# Design review: a minibinder for an MmcQ-like protein

A phenylalanine that follows a proline in a surface loop is the most distinctive residue of this site on an MmcQ-like protein from Bacteroidota. Further phenylalanines lie nearby, along with strands bearing a tryptophan and several basic side chains.

Target sequence: MNVEEFRDFCLSFPNTREGMPFEGFFKNSRSILVFYVGKKMFCLLDLNKFDSCTLKCDPKLIDGLRELKGVDKPFNLSQKHWVSVGLNGDVSWELIQTLVADSYRLVAESILKKNI

The starting design was a helical minibinder of 84 residues: MSELVKKVIKIVRESDDDEEILDLFGEAYKEGLDTLKEAMVEVLKQSKGDEENDAVILALSELFADNEKEKKKFLKELKEAAKQ

Computed backbone of the complex, before any changes:
């Protein structure tokens, strides 16, 4: 799996787009790709290393996912909702796709709840 | 506190648009890493653990760290600074 396949999969869901809000600032290359559904982020990817992505996760599932090699504890301030997933480790591309789809769904559902 | 940091605080409080918020943090980043860090600390103080801001802070942490260990250390330092 490569950067283009990862991008294509993230963008295959409805109402998605990508951005690079920090483009061009550090030449030694923190090129961070952010994927959005509507106006909310659901995935982050470091383009320079292409070794991990950051995804939203159901807090009830985080402990179980953490038992997998290549899934780290969330680094956010609440530590409830986000995980870092290794792309070149023991987590399969099929599982990564499932986790991306789940992140998309969680974020998309939260948008609908606020609008209704 | 710089005018840009004041703008960041205002938009984080008033906007639910992650892209708009990240773009304004990108402007703070162009002024320098110290300005960006100051903005991040002030946002954390205002949110007091609001999960809507966690994704933005997590995205920004990639700018301060080369690996997951450094990112964890940086986020811990931000949390401590925001408690003061």
């Amino acid at each position: 799996m490569n950067v283009e396949e990862f991008r294509d999969f993230c963008l295959s869901f409805p109402n998605t787009r990508e951005g690079m809000p920090f483009e061009g600032f550090f030449k030694n290359s923190r090129s961070i790709l952010v994927f959005y559904v509507g106006k909310k982020m659901f995935c982050l990817l470091d383009l320079n290393k292409f070794d991990s992505c950051t995804l939203k996760c159901d807090p009830k599932l985080i402990d179980g996912l953490r038992e997998l090699k290549g899934v780290d504890k969330p680094f956010n301030l609440s530590q409830k909702h986000w995980v870092s997933v290794g792309l070149n480790g023991d987590v399969s591309w099929e599982l990564i796709q499932t986790l991306v789809a789940d992140s998309y769904r969680l974020v998309a559902e939260s948008i609908l709840k606020k609008n209704i | 506190m710089s005018e840009l940091v004041k703008k960041v605080i205002k938009i984080v409080r008033e906007s639910d648009d992650d892209e708009e918020i990240l773009d304004l943090f990108g402007e703070a980043y162009k002024e320098g890493l110290d300005t960006l860090k100051e903005a991040m600390v002030e946002v954390l103080k205002q949110s007091k653990g609001d999960e809507e801001n966690d994704a933005v802070i997590l995205a920004l942490s990639e700018l301060f760290a080369d690996n997951e260990k450094e990112k964890k250390k940086f986020l811990k330092e931000l949390k401590e600074a925001a408690k003061q």

Every structure and binding outcome described here was computed, and none was measured. A script chose the mutations, always in the binder, and each mutant was built on and compared with the current lead, the best design up to that point.

## Helix 4 and the aromatic loops

Ala55→Pro altered helix 4 of the starting design, which had no reliable placement on the target and thus no assignable contacts. The mutant was disfavored by the calculation. It could not be placed either, so contacts do not explain the result, although proline tends to disrupt helices.

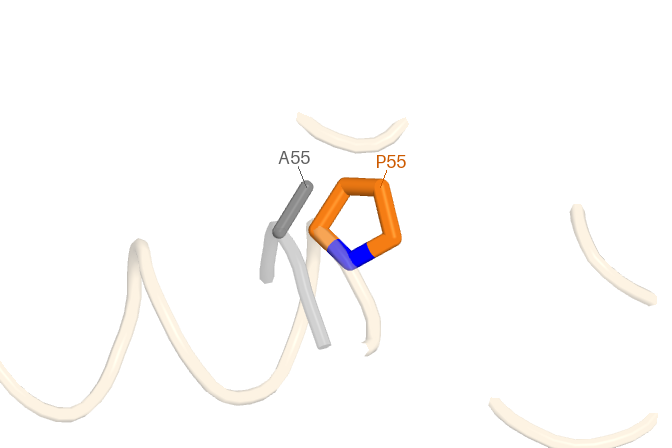
Ala55→Pro, with the old side chain in gray and the new one in orange; target residues, blue in the close-ups, are too distant to appear here. These views use one predicted model apiece and draw its polar contacts as dashes; the discussion ignores those that don't recur across predictions.

Glu62→Tyr changed another helix 4 residue with no assignable partners. Predicted binding was far stronger, and the mutant became the current lead. The binder now took up a defined position, with Tyr62 nestled among the target's Phe22, Phe26, Ser29, Ile32, Phe75 and Asn76. An aromatic ring probably suited this largely nonpolar pocket much better than a carboxylate, which is costly to remove from water.

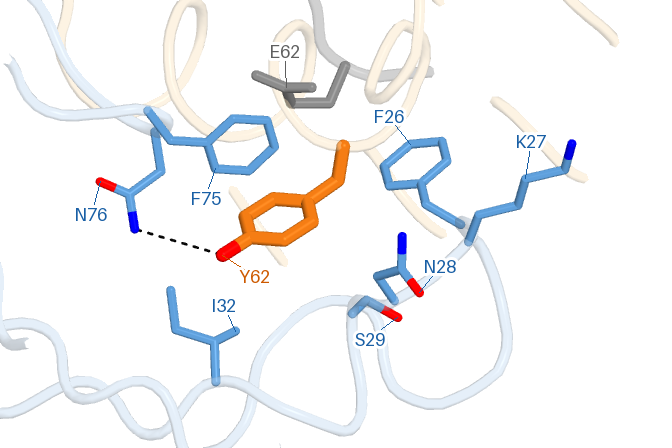
Glu62→Tyr, with the old binder overlaid on the new pose, among target residues including Phe26, Ser29, Ile32, Phe75 and Asn76.

Tyr62→Val put a small branched side chain in place of the ring in that pocket. The mutant was inferior by the score, and tyrosine stayed. Valine reached only the target's Phe22 and Phe26, suggesting that the pocket called for length and bulk as well as hydrophobicity.

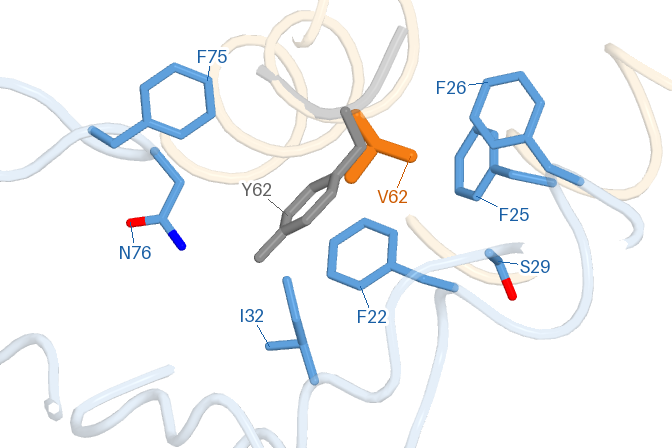
Tyr62→Val beside target residues including Phe22, Phe26, Ile32 and Phe75.

## The nonpolar face of helix 2

Leu22→Lys replaced a helix 2 residue that rested against the target's Pro21 and Phe22. The mutation was predicted to destabilize the complex greatly. No dependable binding arrangement remained, probably because a charged amine was a poor partner for those nonpolar rings.

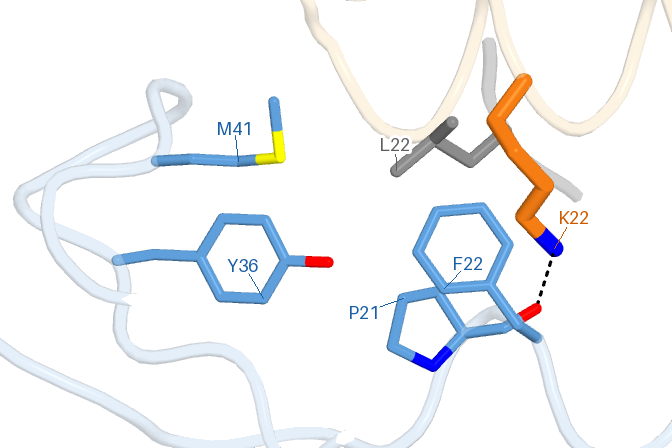
Leu22→Lys with the target's Pro21, Phe22, Tyr36 and Met41.

Further along helix 2, Tyr29→Ile exchanged a ring that lay against the target's Phe26. The calculation strongly disfavored it. Isoleucine touched the target's Phe22, Phe25 and Phe26, and binder Glu51 reached target His81. However, the binder's Asp16, Glu52 and Tyr62 lost their respective links to the target's Lys40, Ser78 and Asn76. The binder may have shifted to accommodate isoleucine at the expense of polar interactions elsewhere.

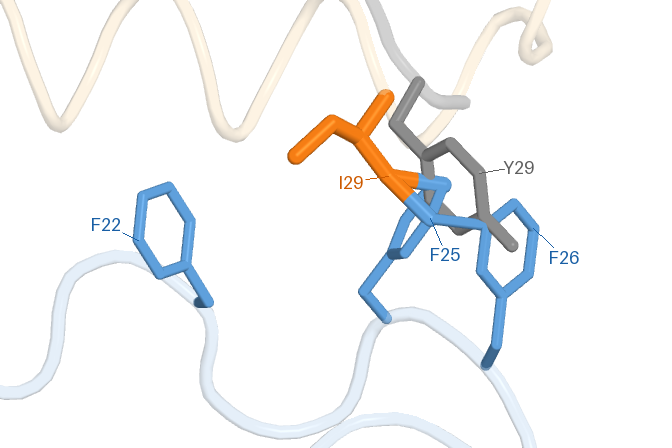
Tyr29→Ile, with the old binder overlaid on the new pose, near the target's Phe22, Phe25 and Phe26.

## Polar contacts and the supporting helices

Asp18→Trp/Leu36→Ile/Asp54→Leu spanned helices 2, 3 and 4. Binder Asp18 had lain against the target's Tyr36, Lys40 and Met41, forming a salt bridge to Lys40 and hydrogen bonds to the backbone of Lys39 and Met41. Binder Leu36 had touched target Phe26. Binder Asp54 had met the target's Met41, paired with its Lys56 and hydrogen-bonded to its Trp82.

Predicted binding was far weaker, and the mutant had no reliable placement. Loss of the aspartates' polar interactions is a plausible cause, but the three mutations could not be separated.

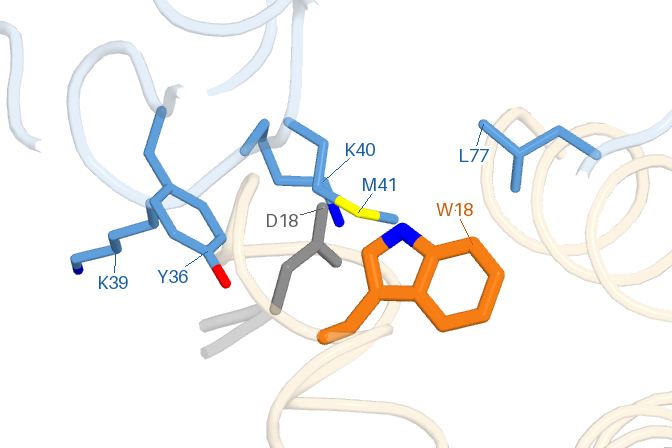
Asp18→Trp, superimposed on the earlier pose, with the target's Tyr36, Lys39, Lys40, Met41 and Leu77.

Glu14→Gln/Lys30→Glu/Ile57→Val changed a helix 1 residue with no lasting target contact, a helix 2 lysine lying on target Phe25, and a helix 4 isoleucine against target Leu77. The combination was predicted to destabilize the complex. Gln14 stayed clear of the target, Glu30 only grazed Phe25, and Val57 still met Leu77. Thinner packing at either of the last two positions may have contributed.

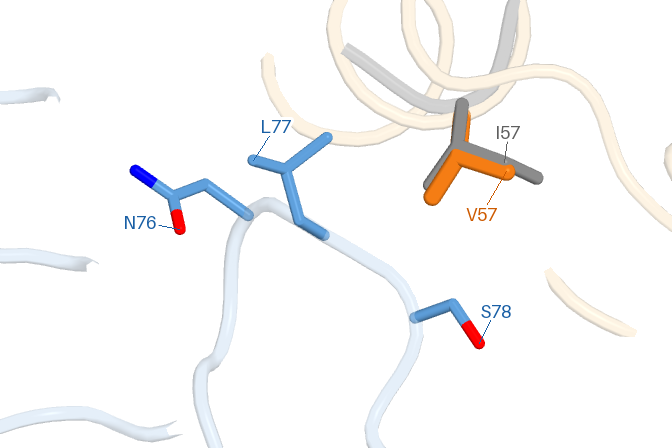
Ile57→Val beside the target's Asn76, Leu77 and Ser78.

Leu36→Glu placed a charge in helix 3, where leucine had touched the target's Phe26. This mutant was far inferior by the score. Glutamate found no stable partner on the target, and binder Tyr62 parted from target Asn76. Leucine may also have helped hold the binder's helices together, a job for which a carboxylate is poorly suited.

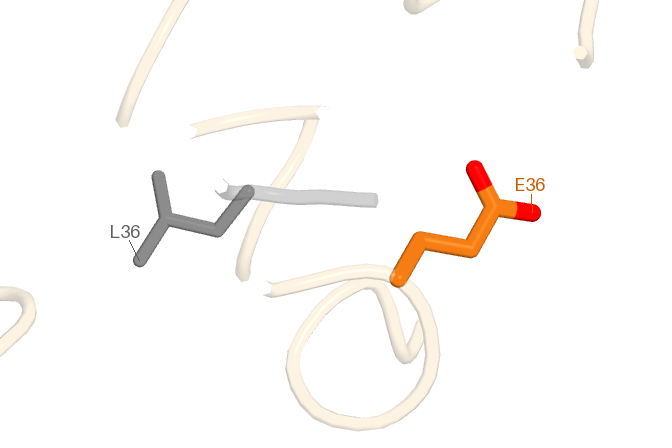
Leu36→Glu, with the old binder overlaid on the new pose and no target residue near enough to draw.

Ser15→Thr/Glu27→Lys/Leu60→Ile involved a helix 1 serine against target Lys39, a helix 2 glutamate that brushed target Phe25, and a helix 4 leucine without a regular target partner. The calculation favored the mutant, and all three mutations passed into the current lead. Thr15 kept the Lys39 contact, while Lys27 and Ile60 made no sustained contact with the target. In helix 5, binder Lys71 gained a hydrogen bond to the backbone of target Phe75. A small adjustment of the helical bundle could account for this, though no single mutation can be credited.

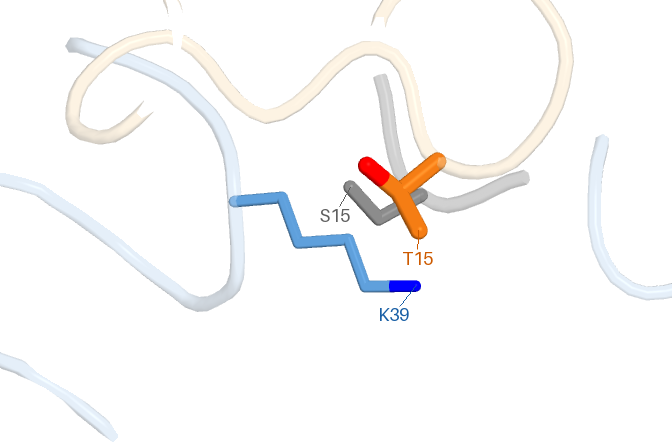
Ser15→Thr next to the target's Lys39.

Asp54→Phe replaced the helix 4 aspartate that, in the current lead, touched the target's Leu77 and Trp82 and hydrogen-bonded to the latter. Predicted binding was much weaker. The ring lay against the target's Met41, Leu44 and Trp82, but the hydrogen bond was gone. The binder's Asp18, Ile57 and Leu58 also lost contact with the target's Tyr36, Leu77 and Asn76, respectively. Despite its hydrophobic neighbors, this position seemed to need a compact hydrogen-bond acceptor.

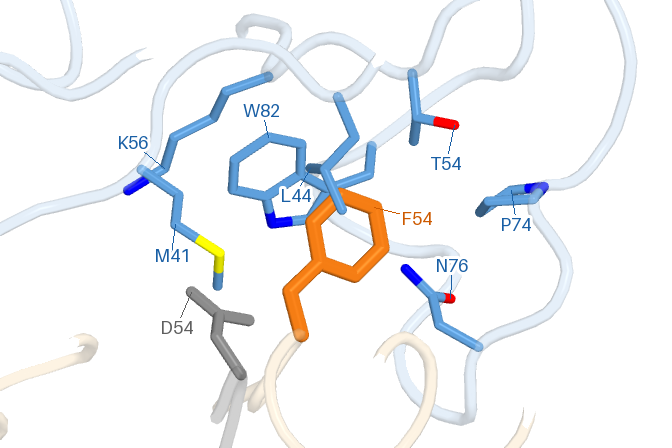
Asp54→Phe among target residues including Met41, Leu44, Lys56 and Trp82.

Leu36→Trp enlarged the helix 3 leucine, which by then had no persistent contact with the target. It was strongly disfavored by the calculation. Tryptophan did not engage the target either, yet the interface rearranged. Binder Leu63 picked up target Phe22 and Phe25, while the binder's Thr15, Asp17 and Leu58 lost their respective links to the target's Lys39, Arg17 and Phe22. Taken with the glutamate result, this suggested that position 36 acted mainly through the binder's own packing.

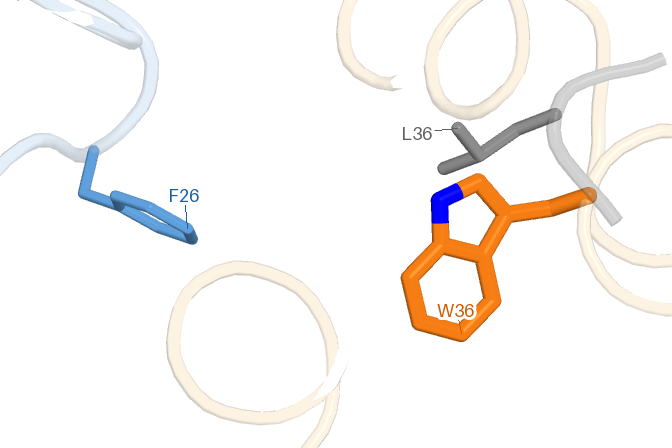
Leu36→Trp with the target's Phe26.

## The acidic loops and adjoining helices

Leu22→Lys/Glu51→Asp/Asp54→Asn altered the leucine on target Pro21 and Phe22, a loop glutamate with no settled target partner, and the aspartate beside target Leu77 and Trp82. Together they were predicted to destabilize the complex severely. The binder could no longer be positioned with confidence. Leu22→Lys had done the same alone, so this mutant did not reveal whether asparagine could stand in for Asp54.

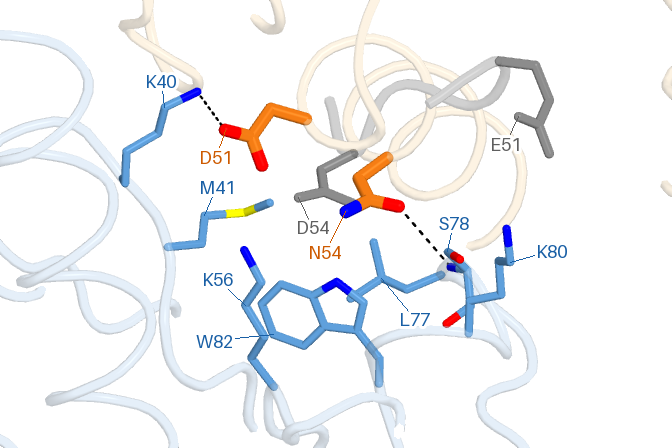
Asp54→Asn and Glu51→Asp with target residues including Lys56, Leu77, Ser78 and Trp82.

Asp16→Leu/Asp18→Gly/Glu52→Asp changed both acidic loop regions. Binder Asp16 had formed a salt bridge with target Lys40, binder Asp18 had held its network with target Tyr36, Lys39, Lys40 and Met41, and binder Glu52 had hydrogen-bonded to target Ser78. By the score, the mutant was far inferior. Leu16 and Asp52 made no lasting target contacts, and Gly18 only skimmed Lys39. Removing charges opposite Lys40, shortening the reach toward Ser78 and loosening the start of helix 2 could each have played a part.

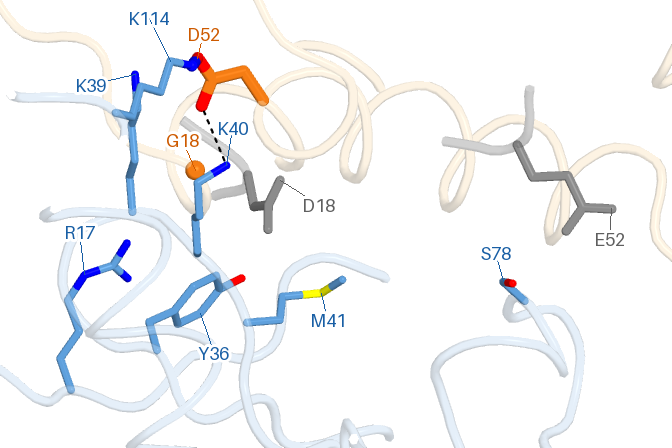
Asp18→Gly and Glu52→Asp with target residues including Tyr36, Lys39, Lys40, Met41 and Ser78.

## The edges of the hydrophobic patch

Leu22→Ile/Lys30→Gln/Ile57→Ser changed the leucine on target Pro21 and Phe22, a lysine then lacking a steady target partner, and the isoleucine on target Leu77. Predicted binding was weaker. Ile22 kept leucine's partners and added target Phe25, Gln30 stayed unengaged, and Ser57 merely brushed target Asn76.

Elsewhere, binder Asp16 paired with target Lys114 and binder Leu58 reached target Leu77. Binder Asp17 lost its salt bridge to target Arg17, however, and binder Asp18 no longer lay against target Tyr36 and Met41. Those losses may have outweighed the gains, but they could not be traced to one mutation.

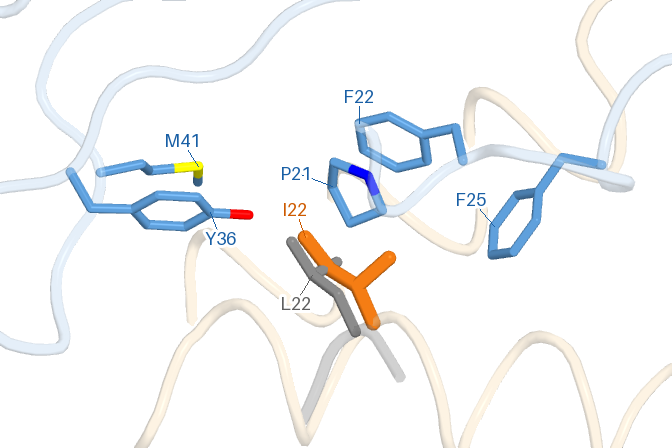
Leu22→Ile with the target's Pro21, Phe22, Phe25, Tyr36 and Met41.

Asp23→Lys reversed the charge of a helix 2 residue that had no consistent contact with the target. The mutation was predicted to stabilize the complex and joined the current lead. Lysine lay against target Pro21, probably using the hydrocarbon stretch that aspartate lacks. Binder Tyr62 gained contact with target Ser29 and a hydrogen bond to target Asn76 while leaving target Arg30, and binder Tyr29 moved off target Phe25. The benefit may therefore have come partly from a better seating of Tyr62.

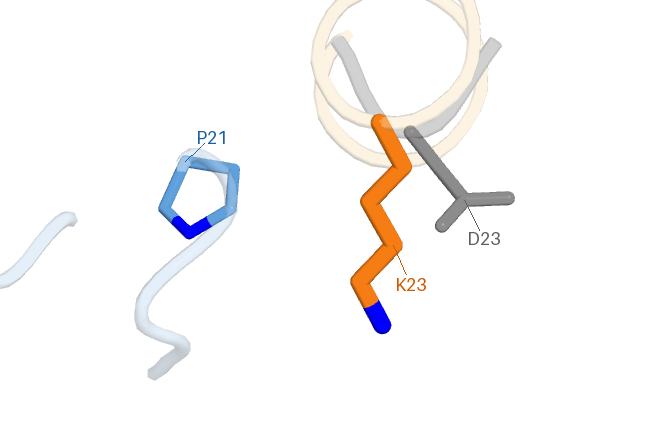
Asp23→Lys beside the target's Pro21.

Lys30→Gln was then made alone, in a lead where this helix 2 lysine again rested on the target's Phe25. The calculation disfavored it. Glutamine touched the same ring, so the contacts did not explain the difference. Lysine's longer chain or its positive charge may have mattered, which would also fit the earlier mutants at this position.

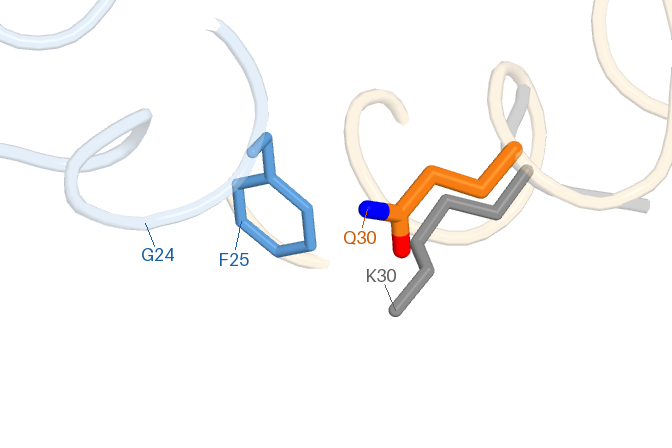
Lys30→Gln near the target's Gly24 and Phe25.

Ile57→Ser, also made alone, changed the helix 4 side chain lying against the target's Leu77. The mutant was inferior by the score. Serine still reached Leu77, but binder Lys71 lost its hydrogen bond to the backbone of target Phe75. A smaller side chain probably gave this target loop less support, consistent with the earlier combinations containing valine or serine here.

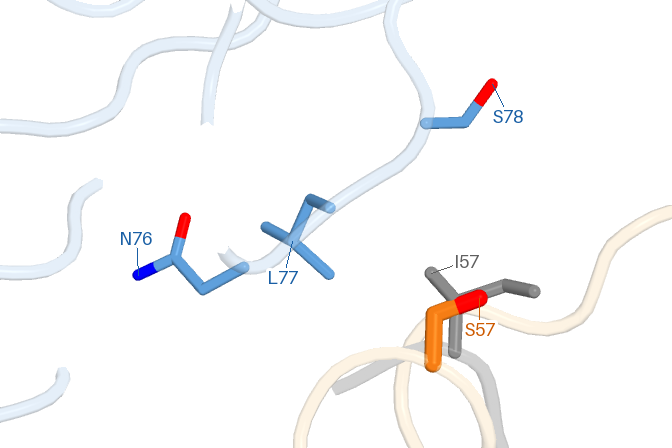
Ile57→Ser with the target's Asn76, Leu77 and Ser78.

## The interface as a whole

The best design was the lead established by Asp23→Lys, carrying Ser15→Thr/Asp23→Lys/Glu27→Lys/Leu60→Ile/Glu62→Tyr. Its predicted binding was far stronger than that of the starting design, and its interface was modelled with confidence.

Final sequence: MSELVKKVIKIVRETDDDEEILKLFGKAYKEGLDTLKEAMVEVLKQSKGDEENDAVILAISYLFADNEKEKKKFLKELKEAAKQ

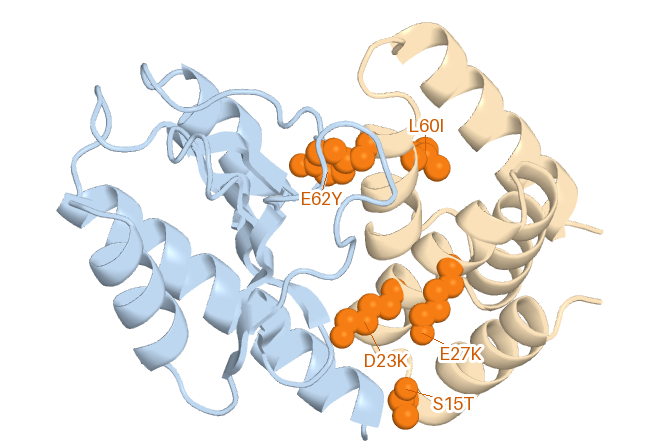
The final complex, with the target in pale blue, the binder in pale orange and the side chains that differ from the start as orange spheres.

The predictions favored a hydrophobic center built around a large aromatic side chain at binder position 62. Tyrosine there fitted among the target's Phe22, Ser29, Ile32 and Phe75 and hydrogen-bonded to its Asn76. Around it, binder Leu22 covered target Pro21 and Phe22, binder Tyr29 met target Phe26, and binder Ile57 supported target Leu77. Binder Leu58 also packed broadly, though it was never varied. At the rim, the calculation preferred lysines at binder positions 23 and 30, lying along target Pro21 and Phe25.

The favored designs flanked this center with acidic side chains. The binder's Asp16 through Glu19 faced the target's Arg17, Lys39 and Lys40, although the aspartates tested there were changed only in combinations. Binder Asp54 engaged target Lys56 and Trp82, and binder Glu52 reached target Ser78.

The predictions argued against lysine at binder position 22, branched aliphatic replacements for the tyrosines at 29 and 62, a bulky hydrophobe at 54, a small polar residue at 57, and charge or extra bulk at 36. Several disfavored mutants gained local packing while losing contacts elsewhere, so a new hydrophobic contact is best judged by whether the polar flanks remain in place.